# Side-chain replacements in a minibinder for a HAD-IA family hydrolase

A lone tryptophan marks the binding site on this target, a HAD-IA family hydrolase from a Candidatus Saccharibacteria bacterium. It belongs to a surface of helices and loops that mixes hydrophobic and basic side chains. The binder is a helical miniprotein of 75 residues. All structures and binding effects described here are computed, and none is measured.

Target sequence: MLKRISGLYTKKPAFSFHPDFIAGTVEEIDFIKLSEYGIKACFVDLDGTVVHRGNFEVSPKVISVLRSVKLKVYIATNRPKGRDLKNLKEDLAAQGVAHPHGIFAKPTKRYFVNALQDKNLNPHEAVMIGDRFIQDILGANRAGMYSLLVYKLDKPIGLPDRILSTIERRLTLWISKKYFK

Starting binder: DEEEELEEDYAEVAKAVEEMMGEIFKDDPELGKKLVERFQTNPKAAEGFEQFIRYLATGEPPDEENMQAFLDALA

Predicted complex (target, then binder):
Amino acid sequence: MLKRISGLYTKKPAFSFHPDFIAGTVEEIDFIKLSEYGIKACFVDLDGTVVHRGNFEVSPKVISVLRSVKLKVYIATNRPKGRDLKNLKEDLAAQGVAHPHGIFAKPTKRYFVNALQDKNLNPHEAVMIGDRFIQDILGANRAGMYSLLVYKLDKPIGLPDRILSTIERRLTLWISKKYFK
Amino acid sequence: DEEEELEEDYAEVAKAVEEMMGEIFKDDPELGKKLVERFQTNPKAAEGFEQFIRYLATGEPPDEENMQAFLDALA
Repeated sequence: MLKRISGLYTKKPAFSFHPDFIAGTVEEIDFIKLSEYGIKACFVDLDGTVVHRGNFEVSPKVISVLRSVKLKVYIATNRPKGRDLKNLKEDLAAQGVAHPHGIFAKPTKRYFVNALQDKNLNPHEAVMIGDRFIQDILGANRAGMYSLLVYKLDKPIGLPDRILSTIERRLTLWISKKYFK
Repeated sequence: DEEEELEEDYAEVAKAVEEMMGEIFKDDPELGKKLVERFQTNPKAAEGFEQFIRYLATGEPPDEENMQAFLDALA
């Protein structure tokens, strides 16, 4: 059984939203570099990261890059199970999908711990790749995984999303200036 | 109980957000000063901030006018 990871703040800067890596897009990620950190698996968000929100088509470039990586690729999404997710899994040649577990979805610790256990992974062997500081980065950090932030594909689509995206833009700028230079 | 675990998990998320905002304000005091001044002169923005934190913790829908005021204050 996978141990719960404590001490999230002992391996990172003083705040829990700090990604370990930043990239512009999924296809720009240096996956060889990731493997040098001992990462064996990538958990990749869909909405705003690989596809436009609610969409099912992935660009050929993203498909090509993800199919070529030597790391295990899993889809990490709050979307419900269904044929569309099965088709996306096949398009990306992903080894599986980490679905919400009952009422536990991203950013809950339970979601990430279950995803790691289901794939027989230690937290430090995995990276969460996503565009959201709360659902993806904070969630992964809380579980002891590596975290990789990408720029959003989509513009915000509603008042709560506009607020969250505004906060996320400011965090990205602040972190980039302070830590990634 | 799963519902109780979920509530505790979201409370930790809300606390992490508050701590992060505190660190940003410490690192950029002019931003914090500006936001305090805006909240003092616009109670709907201050209410919007509190409702946004509660929304993150509980999923309780915030008042749309307060959210707009909060968003405007962040600009």

In the starting model, the binder's first helix runs from target Phe104 past Arg142 and Leu138 to the tryptophan, Trp174. Its third and fourth helices lie against target Ile134 and the stretch from Leu159 to Arg170. Each mutant is made from, and compared with, the baseline, meaning the best design so far.

## Glu19Lys

What follows from reversing the charge of binder Glu19, in the first helix?

Result: The replacement is predicted to be tolerated, with little change. Glutamate has no consistent target contact here, while lysine rests against target Phe15, and binder Leu74 picks up target Ile167. These added contacts bring no clear gain, and the baseline stays.

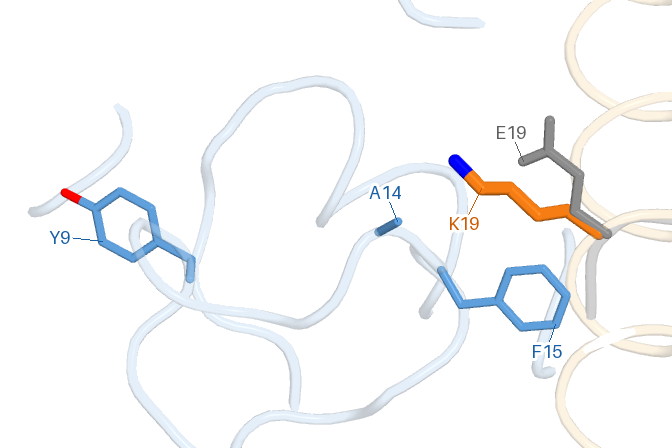
Glu19Lys near target Tyr9, Ala14 and Phe15, with the old side chain in gray, the new one in orange and target residues in blue. Dashes in these pictures mark polar contacts in a single prediction; some don't hold up in repeat predictions, and the text doesn't count them.

## Asp9Tyr

How does tyrosine fare in place of Asp9, in the binder's first helix?

Result: It is computed to be strongly unfavorable. Aspartate sits against target Thr108, hydrogen-bonds to the backbone of Lys109 and forms a salt bridge with Arg142. The mutant cannot be placed reliably on the target, probably because a bulky, neutral ring cannot reproduce that compact polar network.

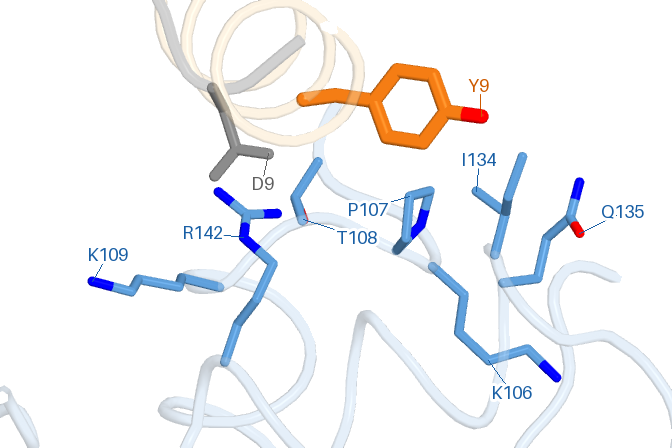
Asp9Tyr, overlaid on the earlier design's pose, near target Thr108, Lys109 and Arg142.

## Leu56Ala

What happens when Leu56, in the binder's third helix, shrinks to alanine?

Result: The modelled interface improves greatly. Leucine contacts target Ile134, whereas alanine meets Leu164. Binder Tyr55 now reaches target Asp161, and binder Ala57 touches Pro107 and makes a backbone hydrogen bond to Gln135, although binder Leu71 loses Arg162. The smaller side chain seems to let the helix settle closer. This mutant becomes the baseline.

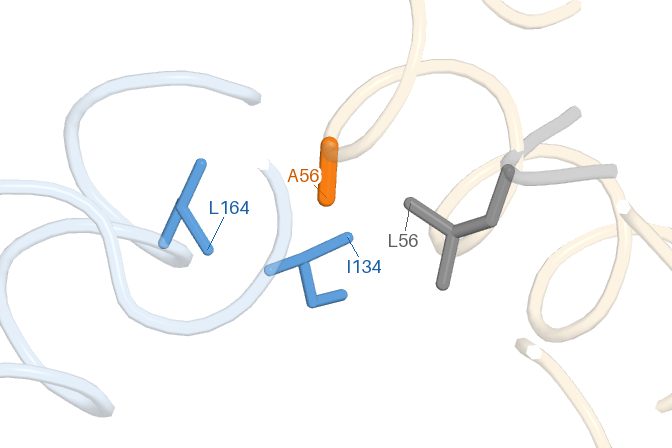
Leu56Ala beside target Ile134 and Leu164, with the old binder overlaid on the new pose.

## Glu5Lys

What does lysine do at Glu5, near the binder's N-terminus?

Result: It is predicted to be severely damaging. Glutamate lies against target Phe104 and pairs with Arg110, while the mutant has no dependable binding arrangement. Lysine would turn attraction to that arginine into repulsion, the likely cause.

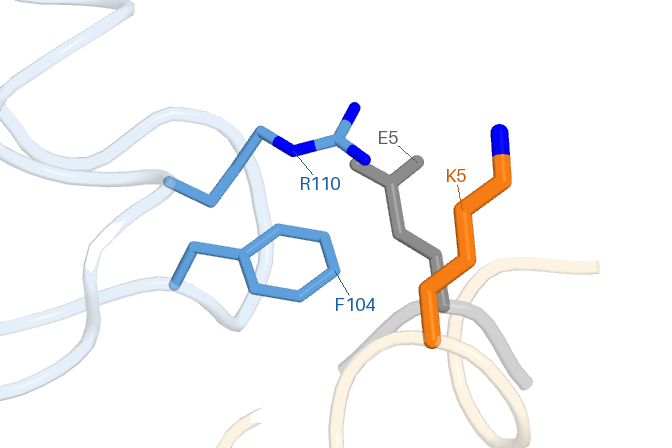
Glu5Lys beside target Phe104 and Arg110.

## Met67Asp

How does aspartate compare with Met67 in the binder's fourth helix?

Result: The mutant is inferior by the score. Methionine covers target Pro160 and Ile163, while aspartate touches Leu159 and Ile163. Binder Phe70 gains target Ile167, but this probably cannot offset placing a charge against nonpolar side chains.

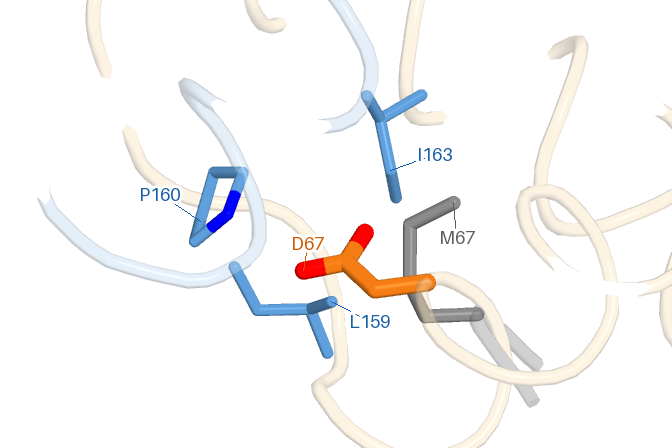
Met67Asp among target Leu159, Pro160 and Ile163.

## Val13Met

What comes of lengthening Val13, in the binder's first helix, to methionine?

Result: The change is expected to hurt. Methionine keeps valine's contact with target Leu138 and adds Pro107. Binder Ala56 gains target Ile134 and binder Phe70 gains Ile167, while binder Leu71 loses Leu159. The extra contacts do not explain the decline, though the longer chain may crowd a space suited to valine.

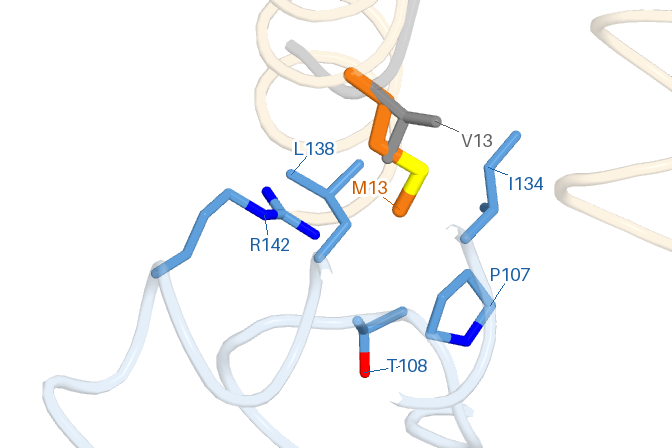
Val13Met near target Pro107, Ile134 and Leu138.

## Val13Trp

And what about tryptophan at the same binder position?

Result: The modelled interface deteriorates sharply. Valine's contact with target Leu138 gives way to a complex too uncertain to interpret. Both larger side chains fare worse and the bulkier one fares worst, which suggests that room is limited here.

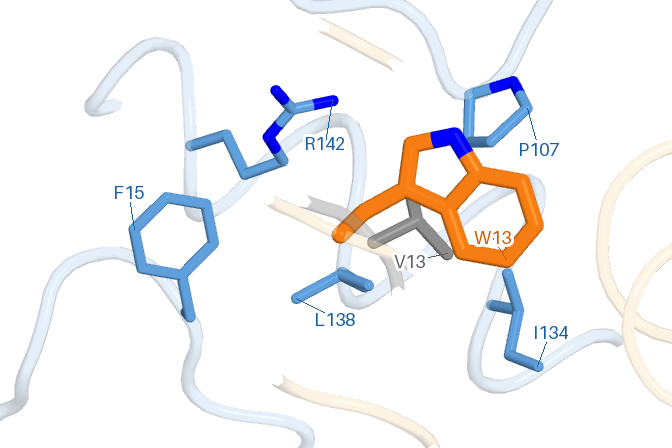
Val13Trp near target Phe15, Pro107, Leu138 and Arg142.

## Glu19Gln

What is the effect of neutralizing binder Glu19 with glutamine?

Result: The mutant is about level by the score, and the baseline stands. Glutamate now only grazes target Ser16, and glutamine brushes Phe15 and Ser16. Binder Leu71 loses target Leu159 at no evident cost. With acidic, basic and neutral residues faring alike, position 19 appears peripheral.

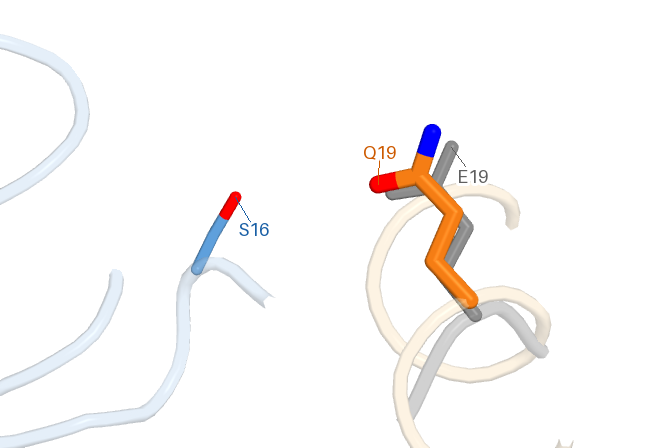
Glu19Gln beside target Ser16.

## Pro62Lys

How does lysine fare at Pro62, in the loop before the binder's fourth helix?

Result: It is computed to be unfavorable. Proline rests on target Pro160, but lysine finds no lasting partner, and binder Leu71 loses target Leu159. The mutant gives up a small nonpolar contact and perhaps some loop rigidity.

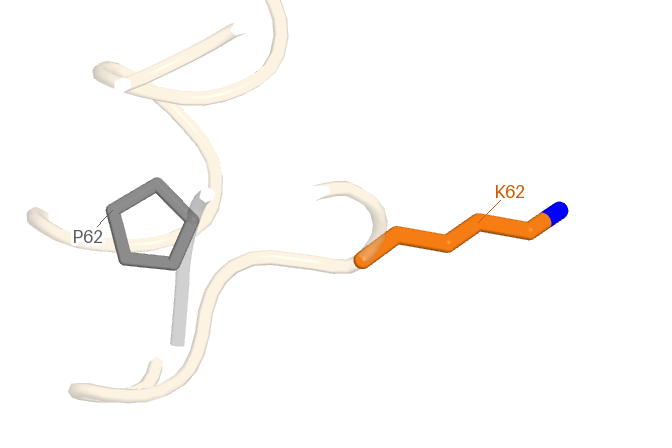
Pro62Lys, with the old binder overlaid on the new pose and no target residue close enough to draw.

## Pro62Phe

What does phenylalanine do in that same binder loop position?

Result: This replacement is also expected to hurt. Phenylalanine retains the contact with target Pro160, but binder Tyr55 loses target Asp161. Touching Pro160 is apparently not enough, and both mutants may miss the way proline constrains the backbone.

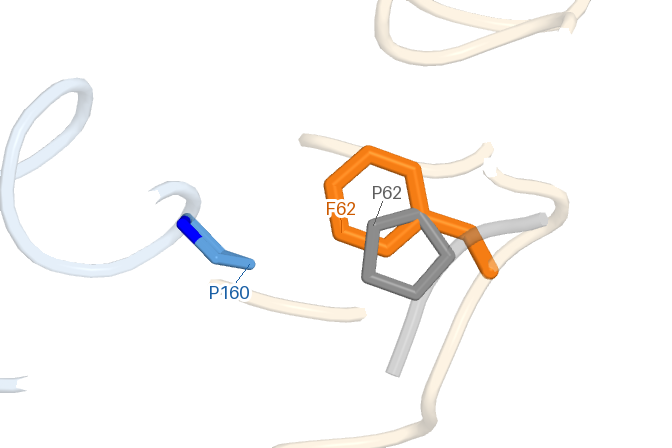
Pro62Phe beside target Pro160.

## Ala56Asp

What happens when binder Ala56 becomes aspartate?

Result: The change is predicted to be highly damaging. Alanine sits against target Leu164, whereas the mutant adopts no trustworthy position on the target. Aspartate would probably have to shed water beside hydrophobic side chains. Taken with the leucine comparison, this points to a position that prefers something both small and nonpolar.

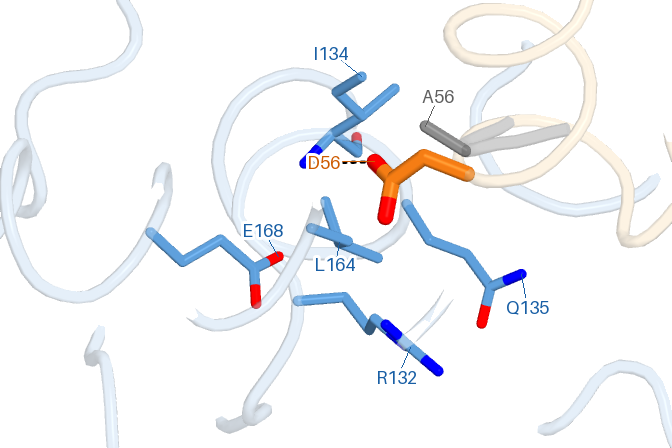
Ala56Asp near target Ile134, Gln135, Leu164 and Glu168.

## Glu12Arg

How does arginine compare with Glu12 in the binder's first helix?

Result: The modelled interface deteriorates. Glutamate forms a salt bridge with target Arg142, which the new arginine hardly reaches. Binder Tyr55 gains a hydrogen bond to target Asp161, but trading an ion pair for neighboring positive charges likely costs more.

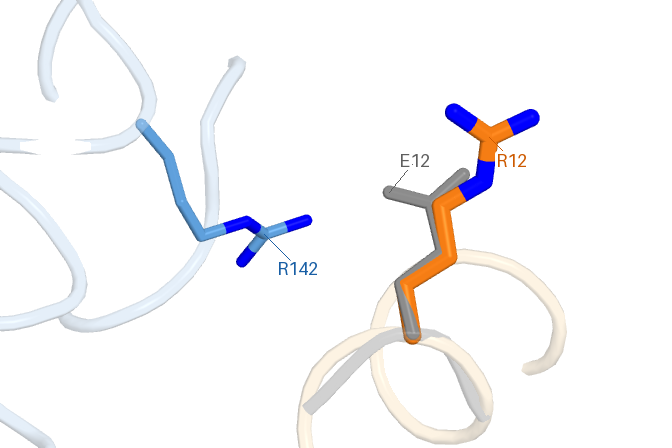
Glu12Arg beside target Arg142.

## Glu23Pro

What does proline do at Glu23, late in the binder's first helix?

Result: The mutant is far inferior by the score. Glutamate lies against target Phe15, proline has no consistent contact, and binder Val13 also loses target Leu138. Proline cannot donate a helical backbone hydrogen bond, so the distant loss may reflect a distorted helix.

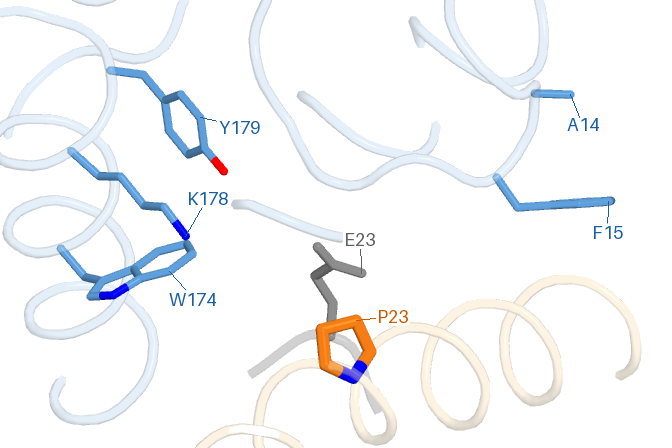
Glu23Pro near target Phe15, Trp174 and Lys178.

## Phe52Leu

What follows when leucine replaces Phe52 in the binder's third helix?

Result: The replacement is predicted to be advantageous. Phenylalanine spans target Ile163, Leu164 and Ile167, while leucine touches Pro160. Binder Ala56 gains target Ile134 and binder Phe70 gains Ile167. Binder Tyr55 loses target Asp161, binder Ala57 its hydrogen bond to Gln135, and binder Leu71 its contact with Leu159. The contacts alone do not explain the gain, though less bulk may let the helices seat better. This mutant is the new baseline.

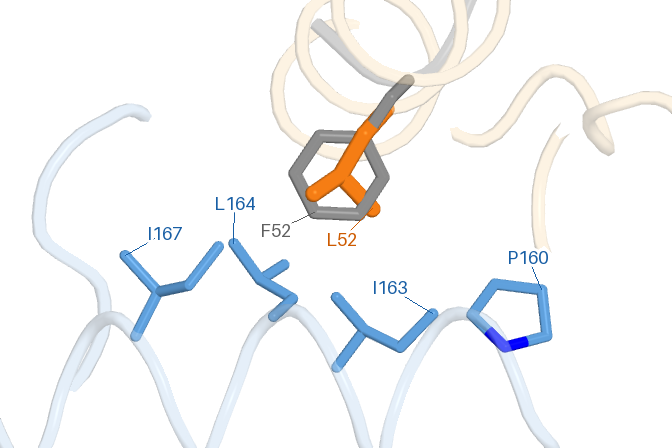
Phe52Leu among target Pro160, Ile163, Leu164 and Ile167.

## Phe70Leu

How does leucine fare in place of Phe70, in the binder's fourth helix?

Result: It is computed to be favorable. Leucine keeps phenylalanine's contact with target Ile163 but gives up Ile167. Meanwhile binder Leu52 adds target Ile163 and Leu164, and binder Ile53 reaches Ile134. Removing the ring seems to make room for the third helix to fit more closely. The mutant carries forward as the baseline.

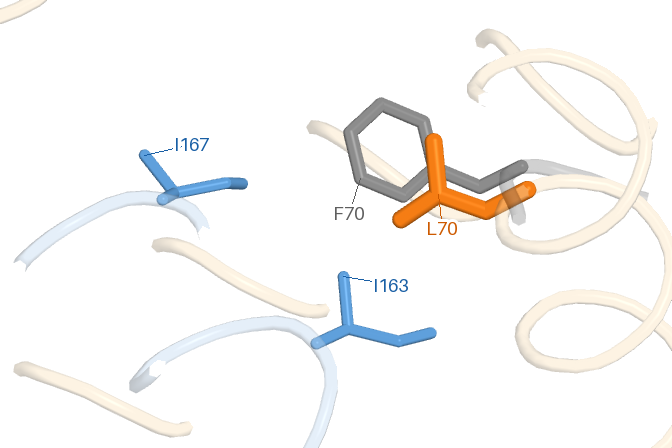
Phe70Leu beside target Ile163 and Ile167.

## Leu52Phe

With Leu70 in place, what happens if binder position 52 returns to phenylalanine?

Result: The reversal is expected to hurt badly. Leucine contacts target Pro160, Ile163 and Leu164, and phenylalanine exchanges Pro160 for Ile167. Binder Ile53 and Ala56 both lose target Ile134, suggesting that the ring props the third helix away. Leucine is thus preferred at 52 with either residue tried at 70, and the baseline is kept.

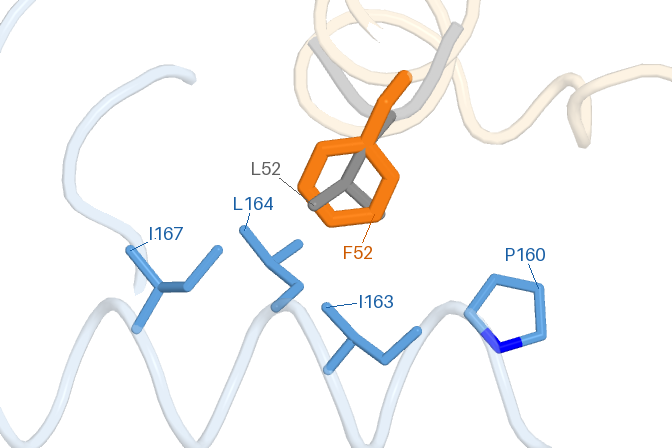
Leu52Phe among target Pro160, Ile163, Leu164 and Ile167.

## What the predictions favor

The best design overall is Phe52Leu+Leu56Ala+Phe70Leu. It is far superior to the starting binder by the score, and its interface is predicted with confidence.

Final binder: DEEEELEEDYAEVAKAVEEMMGEIFKDDPELGKKLVERFQTNPKAAEGFEQLIRYAATGEPPDEENMQALLDALA

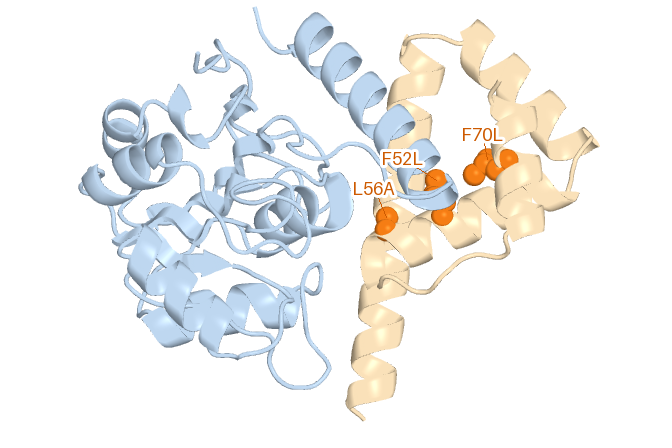
The final complex, with the target in pale blue, the binder in pale orange and the side chains that differ from the start as orange spheres.

Along the binder's first helix, the predictions favor acidic side chains facing the target's arginines: Glu5 for Arg110, and Asp9 and Glu12 for Arg142. They also favor compact Val13 against target Leu138, while binder position 19 accepts glutamate, lysine or glutamine. Binder Glu2 and Leu6 meet target Phe104, binder Met20 covers Phe17 and Leu171, binder Ile24 and Asp27 meet Trp174, and Asp27 also pairs with Lys178. These contacts persist from the start but are untested by replacement.

Against target Ile134, Pro160, Ile163 and Leu164, the models favor nonpolar side chains of modest size: leucine at binder positions 52 and 70, alanine at 56, proline at 62 and methionine at 67. A close fit appears to matter more than how many target residues a side chain touches.

The predictions argue against positive charge at binder positions 5 and 12, tyrosine at 9, extra bulk at 13, proline at 23, aspartate at 56 or 67, lysine or phenylalanine at 62, and a return to the larger side chains at 52, 56 and 70.